# Fitting a nanobody to a helical face of an LprI-like protein

A tyrosine on a target helix sat at the center of this site, ringed by the nanobody's framework, CDR1 and CDR2. The target was a lysozyme inhibitor LprI-like N-terminal domain-containing protein from Hydrogenophaga, possibly just one domain of it. Every structure and binding effect here came from a computer model's assessment of the interface, and none was measured.

Target: MRRLAALLCLSLVVTASAAQAPDDLPKDCAKAETQRQLTACAYRDFEHAQAAYAAVFRDLAAGLDTARRTLLRTAQKDWLEYRTSTCEFEASAVRGGSAEPMVRLQCQTRVTRERTNELRRQLNCPEGDLSCLRPVRP

Starting nanobody: QVQLQESGGGLVQPGGSLRLSCAASGTLNKYGPIGWYRQAPGKERELVASIISLDSILYAESVEGRFTISRDNVKNTLYLQMNSLKPEDTAMYYCRDLNTESWGQGTQVTVSS

Predicted complex (target, then binder):
Amino acid sequence: MRRLAALLCLSLVVTASAAQAPDDLPKDCAKAETQRQLTACAYRDFEHAQAAYAAVFRDLAAGLDTARRTLLRTAQKDWLEYRTSTCEFEASAVRGGSAEPMVRLQCQTRVTRERTNELRRQLNCPEGDLSCLRPVRP
Amino acid sequence: QVQLQESGGGLVQPGGSLRLSCAASGTLNKYGPIGWYRQAPGKERELVASIISLDSILYAESVEGRFTISRDNVKNTLYLQMNSLKPEDTAMYYCRDLNTESWGQGTQVTVSS
Repeated sequence: MRRLAALLCLSLVVTASAAQAPDDLPKDCAKAETQRQLTACAYRDFEHAQAAYAAVFRDLAAGLDTARRTLLRTAQKDWLEYRTSTCEFEASAVRGGSAEPMVRLQCQTRVTRERTNELRRQLNCPEGDLSCLRPVRP
Repeated sequence: QVQLQESGGGLVQPGGSLRLSCAASGTLNKYGPIGWYRQAPGKERELVASIISLDSILYAESVEGRFTISRDNVKNTLYLQMNSLKPEDTAMYYCRDLNTESWGQGTQVTVSS
């Protein structure tokens, strides 16, 4: 006796196309829950901090003569080495753990934002301030 | 200025493989972050894979298990091995060195049947 296999013509294969979305970062990082999500959010924060730093550095350098621009670039090189060493030191507390990349990125973000503020003070230096490295423009 | 040059893109069928290369005119950042981004038409650039530090790699969830990032410090080159390609992977692919804010000009990957 052949079993009547009912033809399930009504298998709604709901495509899981939402799983194909390219956004691997949560829209709201305050809602990040897994270590992977937290690390991805730390990466985004560093990207934004690095972009802000690069913009301020570029604008400051463009307003300097060649000699002062060379001094600024030397300071940048030394600062990048400092950021690397400092954040390696801070991340060493969690070396070998799943949080190490996040801690390193958070450190790099903090150090980069502090440096950006230092450069921004030079860029926005008020007229008549003798500590300005960039000429005041009329 | 470090200049970055991507290569290895092309047209491939679903399920196929490609290997992207990013050659640098200067020394690539050996500590990271350095990685691959992609931009599909009408979308923002998104992270695909990044070497965050010496022992740490971040992959986009959509590519994990299919893509592998690696680097060759002797050749000064970053790689992206892309396996099991899907139509959703169609995009312009860029390499980026975050420390110098350098971008390459991009290489097109098109996955269609």

Numbering runs sequentially along each chain, without an antibody scheme. The tyrosine was the target's Y43, and nearby its E47 paired with the binder's Y37 and R96. Each step tried one binder mutation on the parent, meaning the best design so far.

## The end of CDR3 and the central tyrosine

The first step was E to D at position 101 in CDR3, where the glutamate lay against the target's Q50 and A54. The variant was predicted to bind better and became the parent. Aspartate kept the same neighbors, but the pose shifted: the binder's N29 gained a hydrogen bond to target T84, and its L98 reached Y43. The shorter acid may have allowed better seating overall.

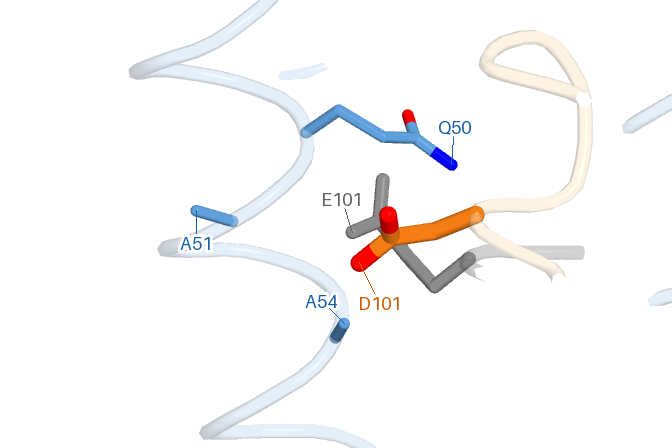
E to D at position 101, with the old side chain gray, the new one orange and target Q50, A51 and A54 blue. In every panel, a dashed line is a polar contact in that particular model; some don't hold up in repeat predictions, and the text doesn't count them.

Next came S to R at position 50 in CDR2. The serine touched target Y43 and hydrogen-bonded to it. The calculation strongly disfavored this mutation, and the model could not place the binder reliably. A long, charged side chain probably had no room beside the ring.

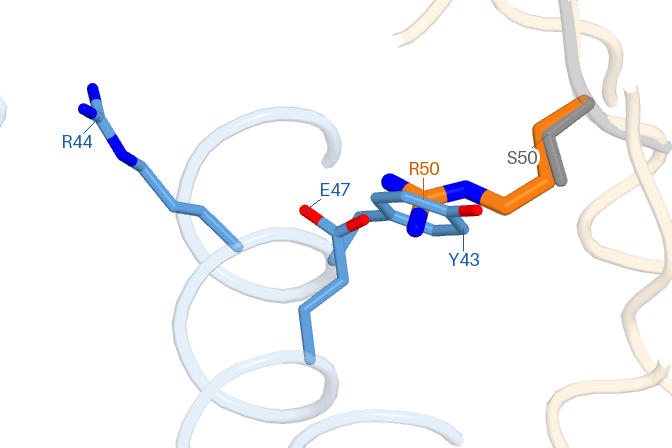
S to R at position 50, overlaid on the parent's pose, near target Y43, R44 and E47.

D to P at position 101 replaced the parent's aspartate beside target Q50 and A54. It came out behind in the prediction. Proline leaned on target R58 instead, and contacts around CDR2 were reshuffled. Losing the charge or constraining the backbone could have been responsible.

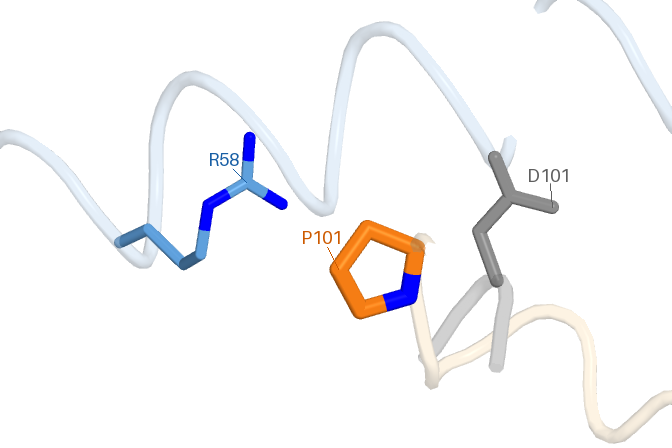
D to P at position 101 beside target R58, with the parent overlaid on the new pose.

D to F at position 101 put an aromatic ring at that same spot by Q50 and A54. By the model, this variant was much less likely to bind. The ring kept both neighbors and added target Y53, but the salt bridge from binder R96 to target E47 disappeared, as did the N29 hydrogen bond. Accommodating its bulk apparently disturbed more useful interactions.

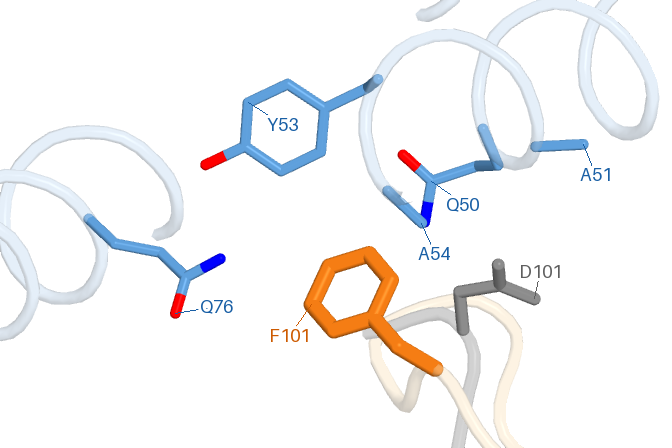
D to F at position 101, among target Q50, Y53, A54 and Q76.

With D to I at position 101, the aspartate touching Q50 and A54 gave way to a branched hydrocarbon. Predicted binding was far worse. Isoleucine met target Y53, A54, F57 and Q76 in a shifted pose, while the binder's L47 left Y43 and N29 lost its bond to T84. The position seemed to suit a short, polar acid, even with hydrophobic partners within reach.

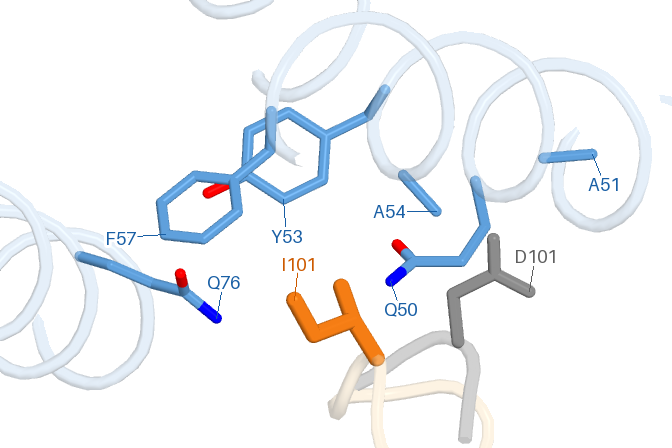
D to I at position 101, among target Y53, A54, F57 and Q76.

## CDR1 and the acidic edge

The following step was Y to N at position 31. In the parent, this tyrosine hydrogen-bonded to target E88 and rested against E88 and R104. The calculation favored the mutation, which was carried forward alongside D101. Asparagine hydrogen-bonded to target E81 and touched T84. As the pose moved, the binder's I52 gained a backbone hydrogen bond to target Q108 and its L58 reached target T39 and P101, though the N29 bond was lost. A small, neutral hydrogen-bond donor plausibly suited this acidic edge while letting CDR2 settle.

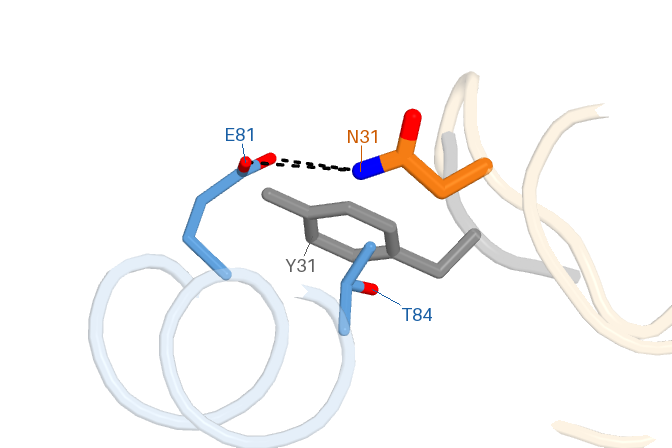
Y to N at position 31 near target E81 and T84, with the parent overlaid on the new pose.

## CDR3 along the target's helix

R to L at position 96 removed the arginine that formed a salt bridge with target E47. The variant fell far behind the new parent in the prediction. No dependable binding arrangement emerged, presumably because leucine could neither balance the glutamate's charge nor hydrogen-bond to it.

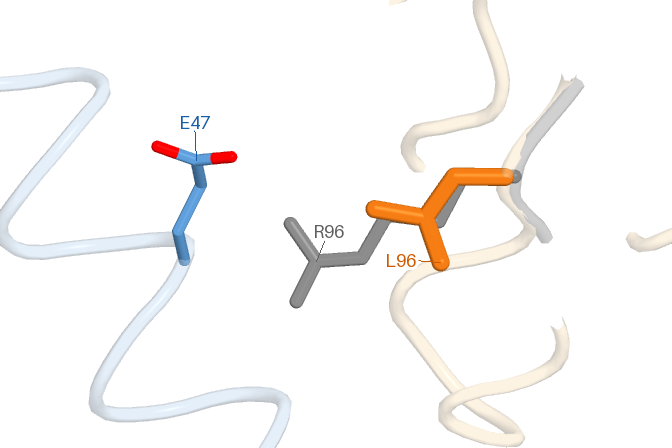
R to L at position 96, overlaid on the parent's pose, opposite target E47.

T to S at position 100 trimmed a threonine whose backbone hydrogen-bonded to target R58. Predicted binding was essentially unchanged, so the parent stayed. Serine kept that bond, suggesting that threonine's methyl group contributed little.

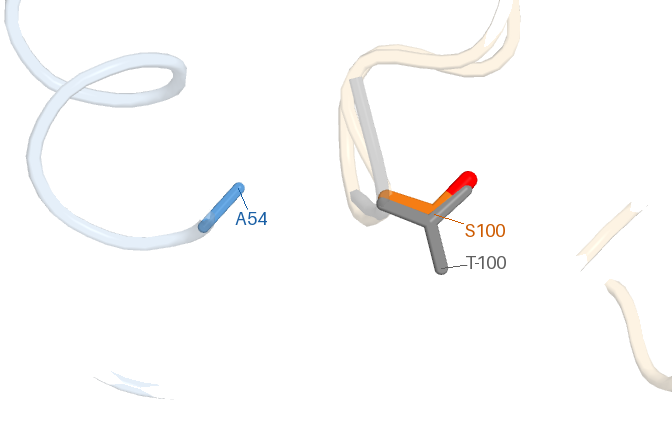
T to S at position 100, near target A54.

Then came L to F at position 98. The leucine nestled against target F46 and E47, with a backbone hydrogen bond to Q50. The calculation disfavored the swap by a wide margin. Phenylalanine kept the backbone bond but lay against Y43, E47 and Q50, away from F46. The pose shifted, separating binder L58 from target P101 and binder D101 from target A51. The ring was probably the wrong size or shape for this space.

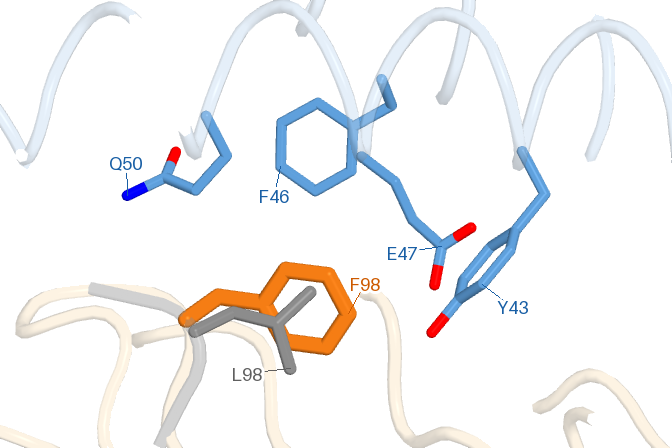
L to F at position 98, among target Y43, F46, E47 and Q50.

N to R at position 99 replaced an asparagine that hydrogen-bonded to target Q50. The result was far less likely to bind, by the model, and its placement was too uncertain to read contacts from. Arginine may have been too long for a spot that a compact amide served.

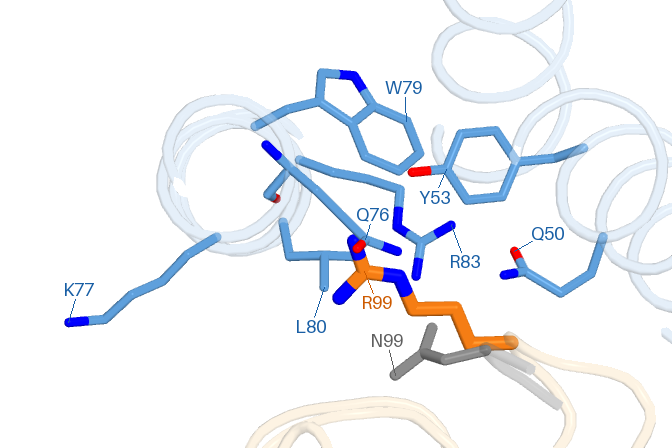
N to R at position 99, overlaid on the parent's pose, near target Q50, Y53, L80 and R83.

T to I at position 100 returned to the threonine with the backbone bond to target R58. This variant was predicted to bind much worse. Isoleucine found no consistent partner. The pose shifted, and although binder D101 gained a salt bridge with R58, the hydrogen bonds from binder I52 to Q108 and binder S62 to target D23 were lost. Since serine was tolerated, small size or a hydroxyl likely mattered here.

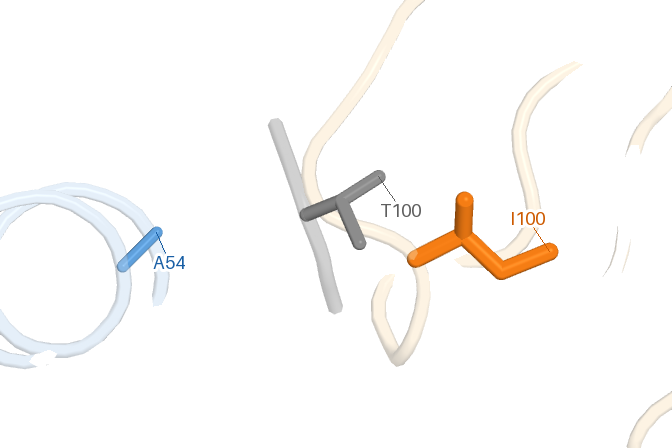
T to I at position 100, near target A54.

## The CDR2 patch and its CDR1 neighbor

I to S at position 52 shrank a CDR2 residue that sat among target Y43, P101, R104 and L105 and bonded to Q108 through its backbone. The mutation was heavily disfavored by the calculation, which gave no trustworthy pose. Serine probably left this largely nonpolar patch unfilled.

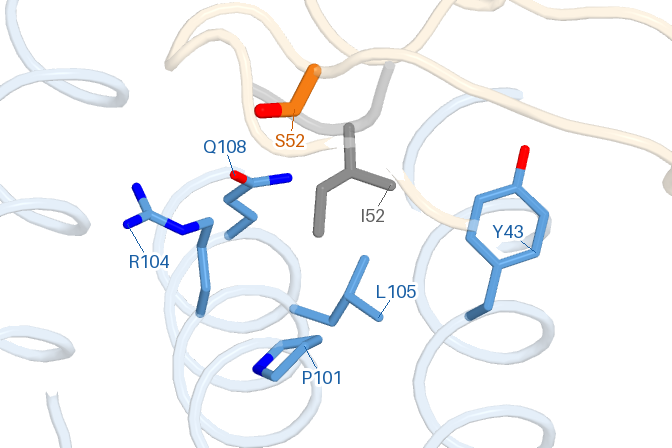
I to S at position 52, overlaid on the parent's pose, among target Y43, P101, R104, L105 and Q108.

N to D at position 31 put a charge on the residue that hydrogen-bonded to target E81 and touched T84. It was predicted to bind worse. Aspartate still touched T84 but lost the E81 bond and sat close to the negative charge of target E88. The pose shifted, undoing the contacts that binder I52 and L58 had gained with asparagine. Repulsion from the acidic edge was the likely cause.

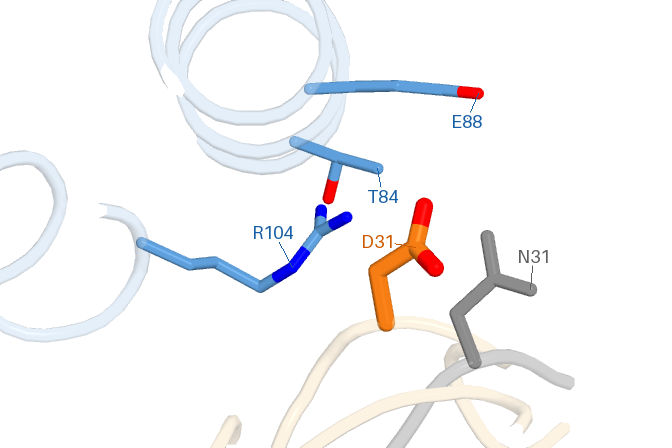
N to D at position 31 near target T84, E88 and R104, with the parent overlaid on the new pose.

I to N at position 52 again replaced the isoleucine lodged among target Y43, P101, R104 and L105. The variant came out far behind in the prediction, with no convincing placement. Asparagine is closer to isoleucine in size than serine is, so the patch appeared to need hydrophobic character as well as volume.

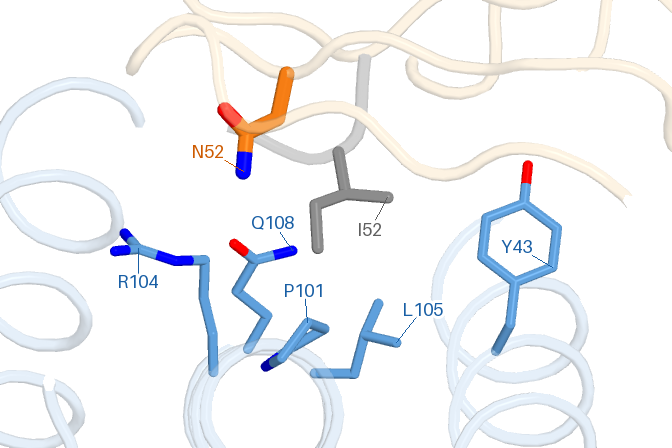
I to N at position 52, overlaid on the parent's pose, among target Y43, P101, R104, L105 and Q108.

## The charge opposite the target's E47

R to E at position 96 reversed the charge of the binder's salt-bridge partner for E47. By the model, binding became much less likely, and the complex could not be positioned with confidence. Facing glutamates would be expected to repel, but leucine had also fared badly, so losing the arginine may have been enough.

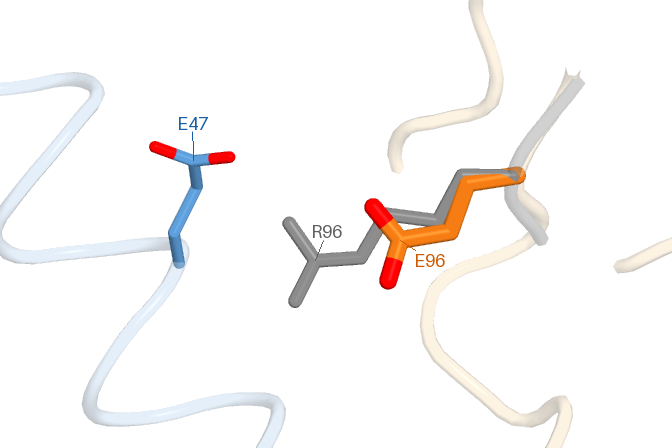
R to E at position 96, overlaid on the parent's pose, opposite target E47.

## What this surface wants

The best design combined E to D at position 101 with Y to N at position 31. It was predicted to bind far better than the starting nanobody, with moderate confidence in the modelled interface.

Final nanobody: QVQLQESGGGLVQPGGSLRLSCAASGTLNKNGPIGWYRQAPGKERELVASIISLDSILYAESVEGRFTISRDNVKNTLYLQMNSLKPEDTAMYYCRDLNTDSWGQGTQVTVSS

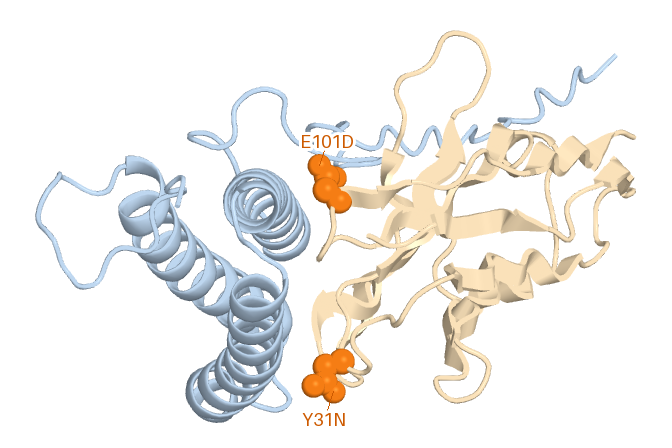
The final complex, with the target pale blue, the binder pale orange and the mutated side chains at positions 31 and 101 as orange spheres.

The predictions favored a close fit around the target's Y43, with a small serine at binder position 50 and a hydrophobic isoleucine at 52. They favored arginine at 96 opposite target E47, and leucine at 98 against target F46. The binder's Y37, L47 and L58 also contacted Y43, and its Y59 and E64 held target R36, but these positions were never varied.

Toward the edges, the model preferred compact polar residues: neutral asparagine at 31 and 99, threonine or serine at 100, and aspartate at 101. It disfavored arginine at 50 or 99, a polar residue at 52, loss of the positive charge at 96, an aromatic ring at 98, an acid at 31, and the nonpolar replacements tried at 100 and 101.